Biochemist: The starting design is a 66-residue minibinder against a histidine kinase from Cytophagales, possibly just one domain of it.

The target sequence is: MEASIFSSVQPLAVVPQFPTSYQRGTQRIALPYLNRTIFISVDDILCLQGEGNYTFLHTRDRKRYLVSKTLKEFEKTLDGSLFLRIHKSYIVNLAYVQRNIFNRERQVRMADGREVAISRRRMKDITQQLAQYWLKLLN

The binder starts as: QDPRIRAFVEYFARGDSRRLPFEPLADLFEEVRHDPALRREFRRALRRLAARDPDFVPVFFDADDD

Folding the sequences together gives this model.
């Protein structure tokens, strides 16, 4: 029986979908940690979740960074063609939004299975931007 | 230790990354903004969690030492 293989393997990192024209590895976030600087490629960030003065960064390798910076501060520096503020508390990376999940409940499903609500006011604009992103993937 | 800090740490120790947001503790985040002693307690608890969970990384840009 092969069940032991699956029970002992850590979940693999989720896989982004970037257009072939996208140049990967060009932007990194510098985070001070334990008297050193760690760098996170923005390409590895699934989504950002804001809570007061803190932001959770969720990365494709399932790490969770809790950073004492606001969601608005991150939004100012992230590439708006890839990172989209879909809710007052969420910025998502479009490379990690599942293409097949448009539901009537105004949510997107991310590649790791999480569901993120879309602001009612922004629904039409966000749907259009998602469609434009997915058209880029066909190339 | 403030019991909301313990509840937050326990939530994150379970590792269920598919359940966002964590709204029941929103009051904790608001109080941490305004209470330096509670903020230091919170950050200490986060550092202890990071010491035992290699997938959790707390990063503080402001100068509170604990």
């Amino acid at each position: 029986m092969e069940a032991s293989i699956f029970s002992s393997v850590q979940p693999l990192a989720v896989v982004p979908q970037f257009p072939t024209s996208y140049q990967r590895g060009t932007q990194r976030i510098a985070l001070p940690y334990l008297n050193r600087t760690i760098f996170i490629s923005v390409d590895d960030i699934l989504c950002l979740q804001g809570e007061g003065n803190y932001t959770f960064l969720h990365t494709r390798d399932r790490k969770r960074y809790l950073v004492s910076k606001t969601l608005k501060e991150f939004e100012k520096t992230l590439d708006g063609s890839l990172f989209l503020r879909i809710h007052k508390s969420y910025i998502v990376n479009l490379a990690y939004v599942q293409r097949n999940i448009f539901n009537r409940e105004r949510q997107v499903r991310m590649a790791d299975g999480r569901e993120v609500a879309i602001s009612r006011r922004r629904m039409k604009d966000i749907t259009q931007q998602l469609a434009q992103y997915w058209l880029k993937l066909l190339n | 230790q403030d019991p909301r800090i313990r509840a937050f740490v326990e939530y994150f120790a379970r590792g269920d990354s598919r359940r966002l947001p964590f709204e029941p503790l929103a009051d904790l985040f608001e109080e941490v903004r305004h209470d330096p002693a509670l903020r230091r307690e919170f950050r200490r608890a986060l550092r202890r969690l990071a010491a035992r969970d290699p997938d959790f990384v707390p990063v503080f840009f402001d100068a509170d030492d604990d």

How does it sit?

Structural biologist: The structures and outcomes here all come from computer prediction, not laboratory measurement. The binder lays a strand alongside a target strand, with its D55, V57 and V59 making backbone hydrogen bonds to target R64, L66 and S68. Its helices cover target Y54, F56 and L66, while its F61 rests against target L31, P32, V67 and K69.

Biochemist: Round 1 mutates the binder, F to M at position 12. What happens?

Structural biologist: It scores above the start and becomes the parent, the best design so far, on which new mutations are made. Binder M12 keeps the old contacts with target F56 and R64. Binder F8 gains target L66 while binder F29 loses target F56, so the flexible methionine may let its neighbours settle differently.

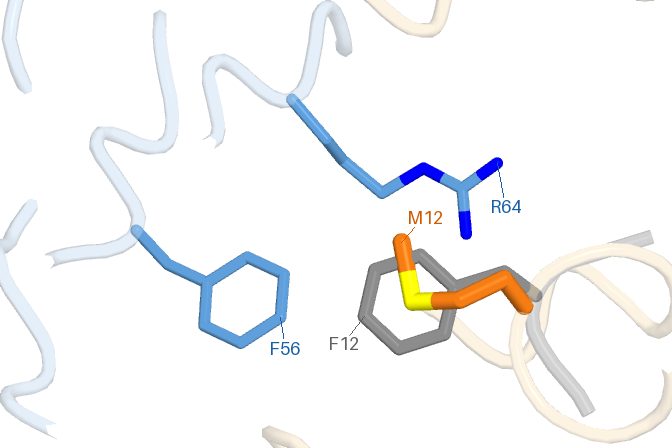
F to M at position 12, with the old side chain gray, the new one orange, and target F56 and R64 blue. Here and below, any dashes link polar atoms that lie close in one sampled model; the text goes by what most predictions agree on, which may be fewer bonds.

Biochemist: And F to D at position 29, F to V at 42 and D to N at 53?

Structural biologist: That scores far below the parent. Binder D29 hydrogen-bonds to target N53 and Y54, but two rings that lay against Y54 are gone, as is position 53's salt bridge to target R64. The pose shifts too, and the blame cannot be divided.

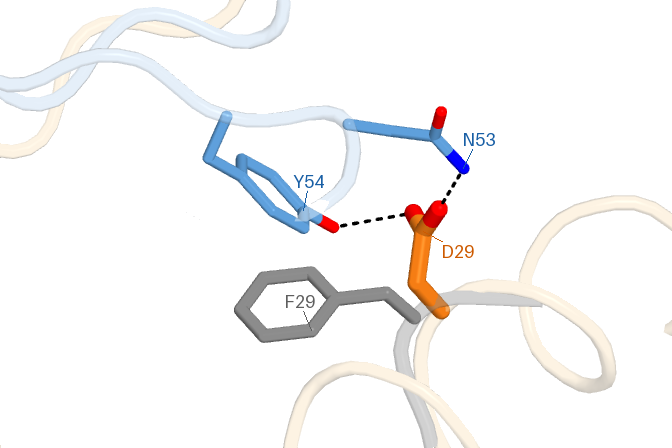
F to D at position 29 beside target N53 and Y54, with the old binder laid onto the new pose.

Biochemist: What about F to L at position 22?

Structural biologist: It scores level with the parent and is not kept. Leucine settles against target E51, which phenylalanine only grazes, with no evident benefit.

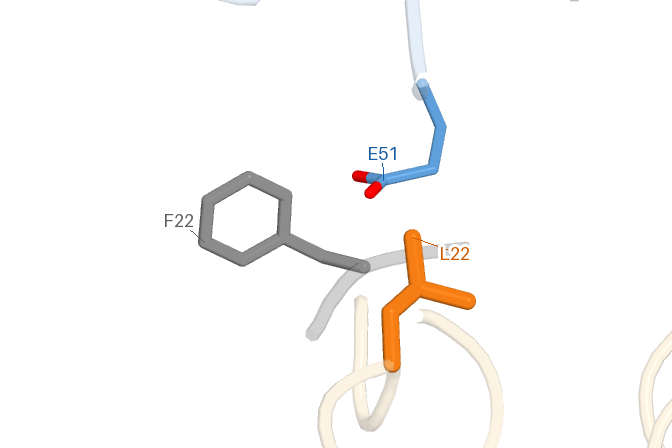
F to L at position 22 near target E51, with the old binder superimposed on the new pose.

Biochemist: Round 4 has F to V at position 22, F to N at 29 and F to V at 42.

Structural biologist: It scores below the parent. None of the smaller replacements holds a firm contact, and the binder shifts. Stripping the rings from around target Y54 is a plausible cost shared with round 2.

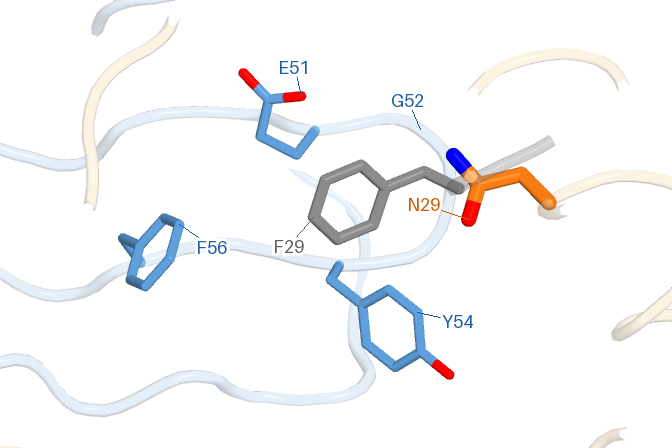
F to N at position 29, with target E51, G52, Y54 and F56.

Biochemist: How does D to Q at position 55 fare?

Structural biologist: Far below the parent. Glutamine preserves the backbone pairing with target R64 and adds contacts with target R62 and K63, so the contacts don't explain the drop. Losing a negative charge beside that basic stretch might matter in this parent.

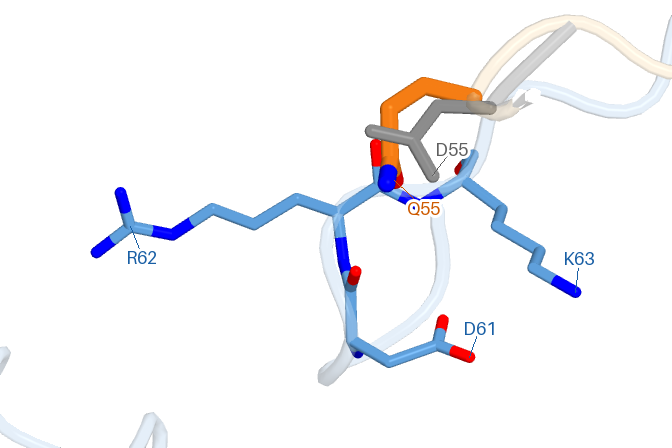
D to Q at position 55, with target D61, R62 and K63.

Biochemist: Next come F to L at position 22, V to L at 32 and V to I at 57.

Structural biologist: Together they score above the parent, and all are carried forward. Binder L22 now lies against target Q49, E51 and F56, while binder L32 still only brushes target Y54. Binder I57 keeps the strand pairing and also reaches target K63. Isoleucine suits a strand as valine does and offers more surface, but its share is not isolated.

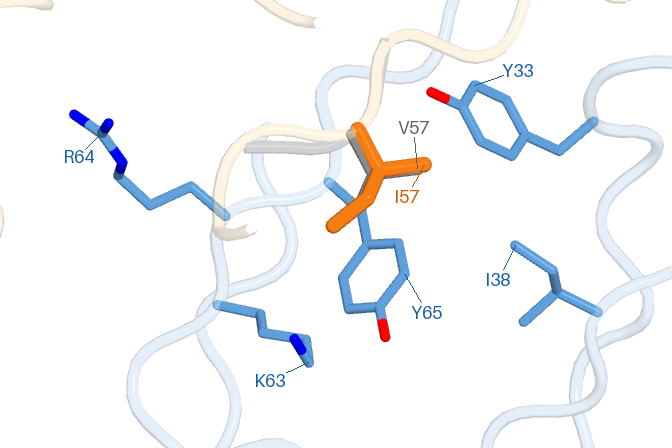
V to I at position 57, with target Y33, I38, K63, R64 and Y65.

Biochemist: And L to F at position 32?

Structural biologist: That scores below the parent. The ring makes fuller contact with target Y54, but binder R33 loses target G52. The extra bulk may disturb the neighbouring fit.

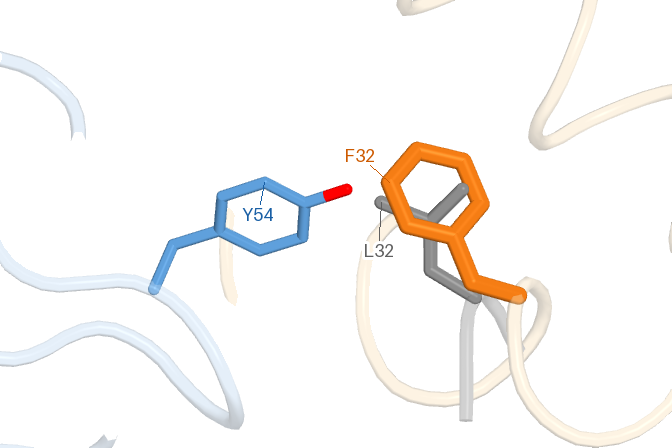
L to F at position 32 beside target Y54.

Biochemist: Round 8 pairs R to F at position 19 with L to V at 20.

Structural biologist: The pair scores above the parent and is kept. Neither old residue has a steady contact, whereas binder F19 nestles among target C47, Q49, H58, Y90, R114 and V116. Binder V20 touches target F56 and makes a backbone hydrogen bond to target Q49. Together they probably anchor a loose loop, with the ring suiting a partly aromatic pocket.

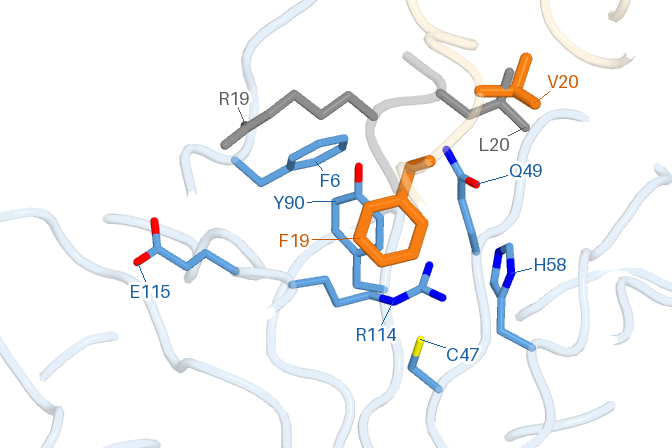
R to F at position 19 and L to V at 20, with target residues including C47, Q49, H58, Y90 and R114.

Biochemist: What of S to A at position 17, R to P at 18 and F to G at 61?

Structural biologist: This variant scores below the parent. Glycine gives up the ring's contacts with target L31, P32, V67 and K69, and a backbone hydrogen bond to target S68. That seems the likeliest cost, though position 17 also loses its bond to target R114.

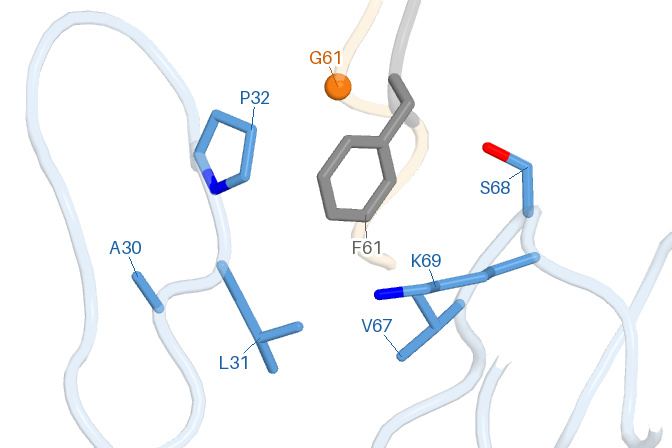
F to G at position 61, with target L31, P32, V67, S68 and K69.

Biochemist: And F to Y at position 8?

Structural biologist: It scores far below the parent. Phenylalanine sits against target F56 and L66, but tyrosine merely skims L66, and binder M12 and V20 lose contacts too. The added hydroxyl is probably hard to accommodate in this hydrophobic patch.

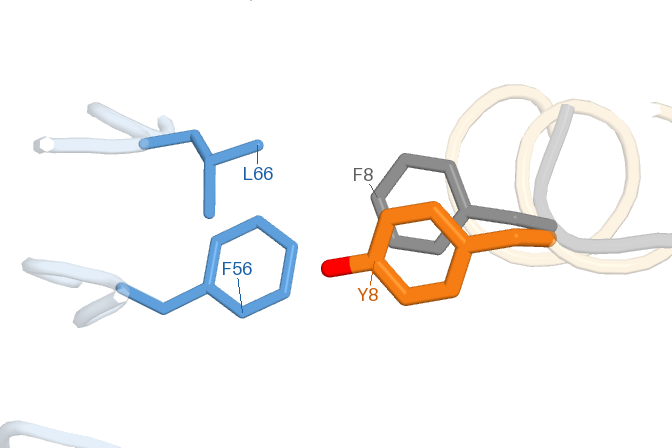
F to Y at position 8, with target F56 and L66.

Biochemist: Round 11 combines S to A at position 17 and A to G at 63.

Structural biologist: It scores about even, so the parent stays. The backbone hydrogen bond to target R114 disappears, and binder position 63 has no steady contact either way. That bond looks dispensable, pointing to the other mutations in round 9.

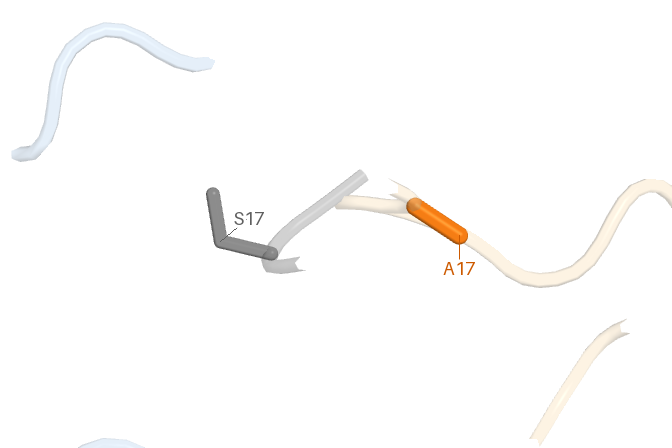
S to A at position 17, with the old binder laid onto the new pose and no target residue near enough to draw.

Biochemist: What about F to D at position 56 with V to W at 59?

Structural biologist: They score far below the parent. No reliable pose emerges, so the new contacts are unknown. In the parent, binder F56 covers target L66, and binder V59 fits against target L31, P32 and V67. A charge or a bulky ring could disrupt that strand's fit.

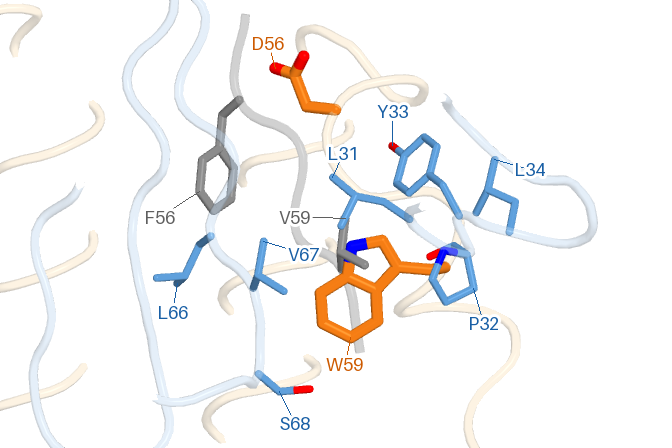
V to W at position 59 and F to D at 56, laid onto the parent's pose near target L31, P32, L66 and V67.

Biochemist: Round 13 tries D to Q at position 55 on the current parent.

Structural biologist: This time it scores on a par with the parent, which stays. Glutamine trades a salt bridge with target K63 for a hydrogen bond to the backbone of target D61, keeping the strand pairing. So the charge is not always needed, and the mutation's effect seems to depend on the surrounding design.

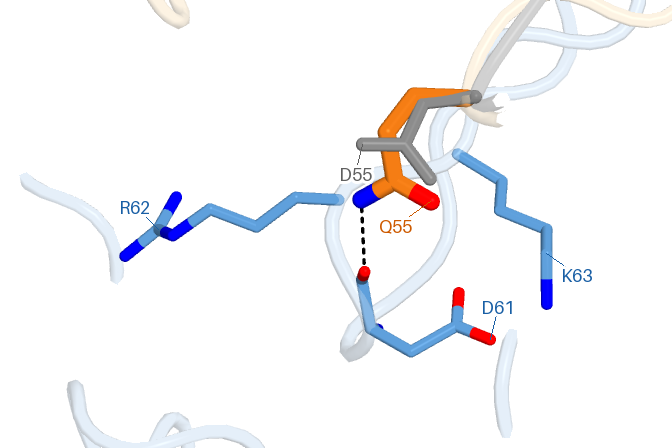
D to Q at position 55 beside target D61, R62 and K63.

Biochemist: And R to P at position 18, E to S at 23 and D to S at 27?

Structural biologist: Those score below the parent. Proline makes closer contact with target R114, and the other two positions have no steady contact before or after, leaving the drop unexplained. The serines might destabilize their helix.

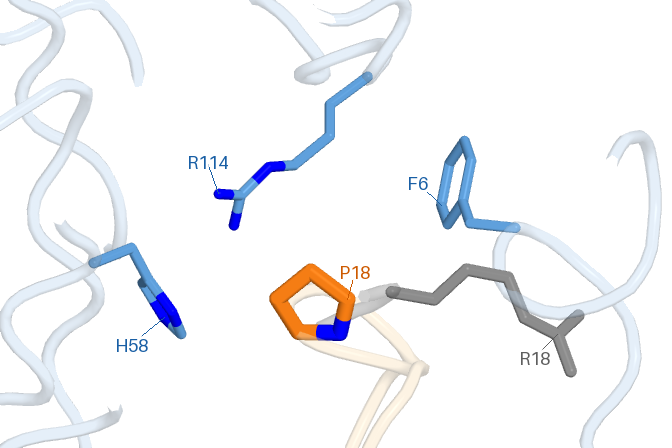
R to P at position 18, with target F6, H58 and R114.

Biochemist: How about R to P at position 18 with L to F at 25?

Structural biologist: That roughly ties with the parent and is dropped. Proline again meets target R114, binder F25 finds no steady contact, and binder V20 loses target F56. Proline seems tolerable, which casts suspicion on the previous round's serines.

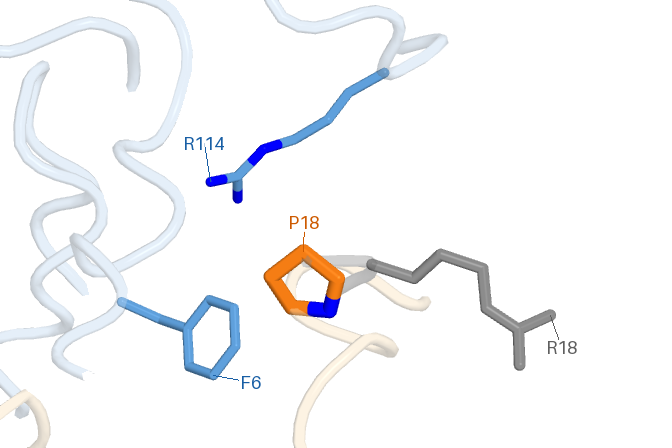
R to P at position 18 near target F6 and R114.

Biochemist: Round 16 has P to R at position 24, E to D at 31 and R to H at 43.

Structural biologist: It scores above the parent and replaces it. Binder H43 both rests on and hydrogen-bonds to target Y54, which arginine only grazes in the parent. That is a plausible cause, though the other mutations could help through their helix without contacting the target.

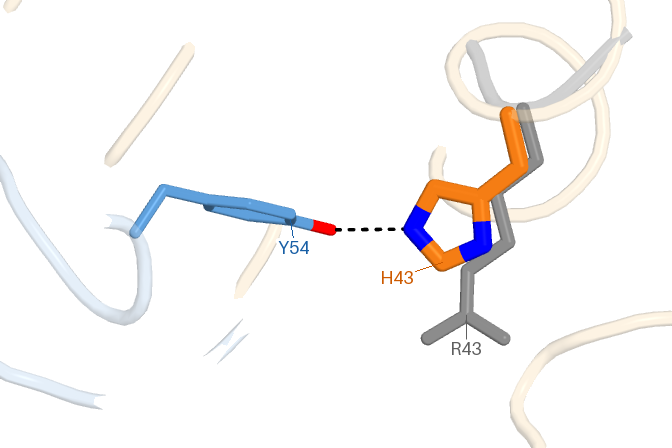
R to H at position 43 beside target Y54.

Biochemist: Then M to Y at position 12, R to W at 39 and H to M at 43?

Structural biologist: The combination scores far below the parent. Binder Y12 loses target R64 and scarcely reaches target F56. Binder M43 lets go of target Y54, which binder W39 only brushes, like the arginine before it. Either loss could be responsible.

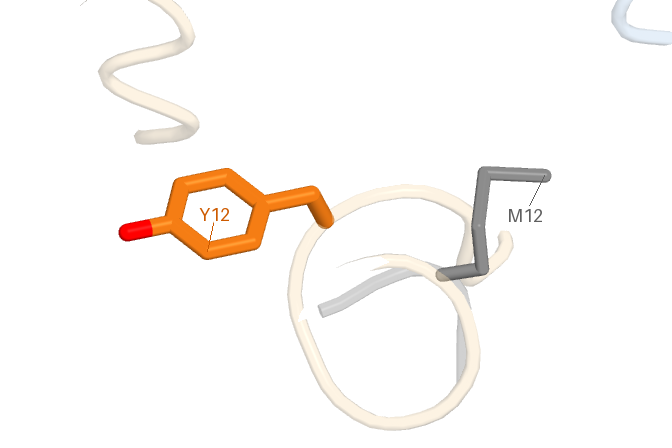
M to Y at position 12, with the old binder overlaid on the new pose and no target residue close enough to show.

Biochemist: What about A to Q at position 26, F to Y at 29 and F to G at 60?

Structural biologist: These score far below the parent. Binder Y29 retains target E51 and Y54, and the other two positions have little contact to lose, so local contacts explain little. Farther away, binder F8 loses target L66 and binder F19 loses target C47, suggesting a wider disturbance.

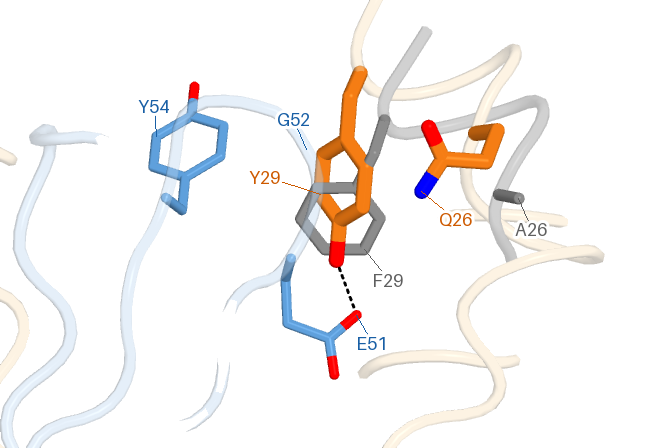
F to Y at position 29 and A to Q at 26, with target E51, G52 and Y54.

Biochemist: Round 19 has V to Y at position 20, L to R at 22 and P to W at 58.

Structural biologist: It scores far below the parent. Binder R22 forms a salt bridge with target E51 but gives up leucine's packing, binder Y20 loses the bond to target Q49, and position 58 swaps target Y33 for L66. Binder F19 also loses target C47, Q49 and H58, so the larger residues may pull that anchor partly out.

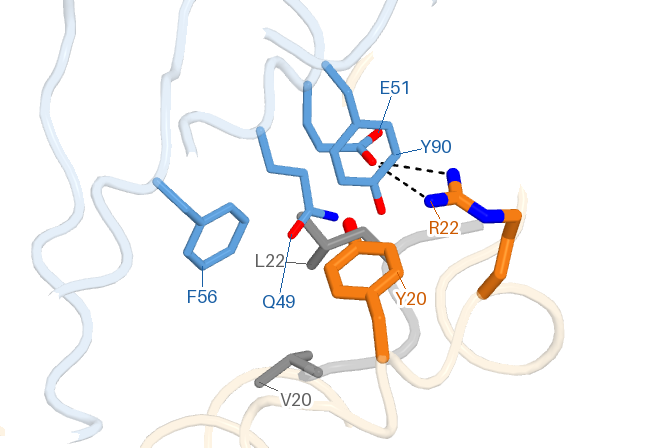
L to R at position 22 and V to Y at 20 near target Q49, E51, F56 and Y90, with the old binder laid onto the new pose.

Biochemist: Which design is best overall?

Structural biologist: The one from round 16, which scores far above the start and has a confidently predicted interface. It carries M12, F19, V20, L22, R24, D31, L32, H43 and I57.

Its sequence is: QDPRIRAFVEYMARGDSRFVPLERLADLFEDLRHDPALRREFHRALRRLAARDPDFIPVFFDADDD

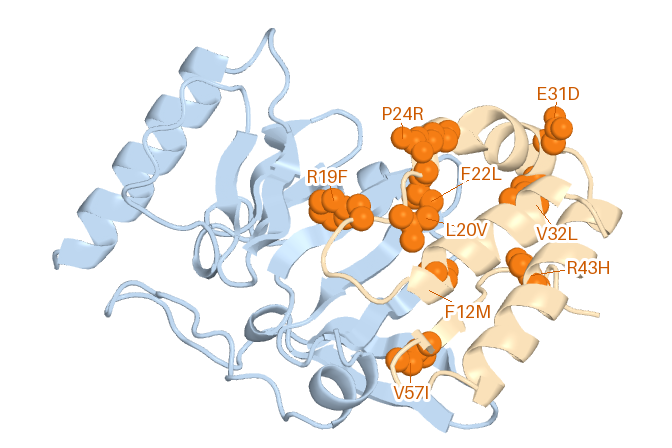
The final complex, with the target pale blue, the binder pale orange and side chains that differ from the start as orange spheres.

Biochemist: So what does this target want from a binder?

Structural biologist: The predictions favor a strand paired with target R64 to S68, with branched hydrophobic side chains at binder positions 57 and 59 and phenylalanines at 56 and 61. Over target F56 and L66, they favor nonpolar residues such as binder F8, M12 and L22. Binder F19, with a compact valine beside it, fills the pocket by target H58 and Y90. Around target Y54, the preferred set is binder F29, L32, F42 and a hydrogen-bonding H43.

They disfavor tyrosine at binder position 8 and phenylalanine at 32, and glutamine at 55 is neutral at best. Less certainly, because those mutations come in groups, they argue against removing interface rings or putting charge or extra bulk at the binder's snug positions 20, 22, 56 and 59.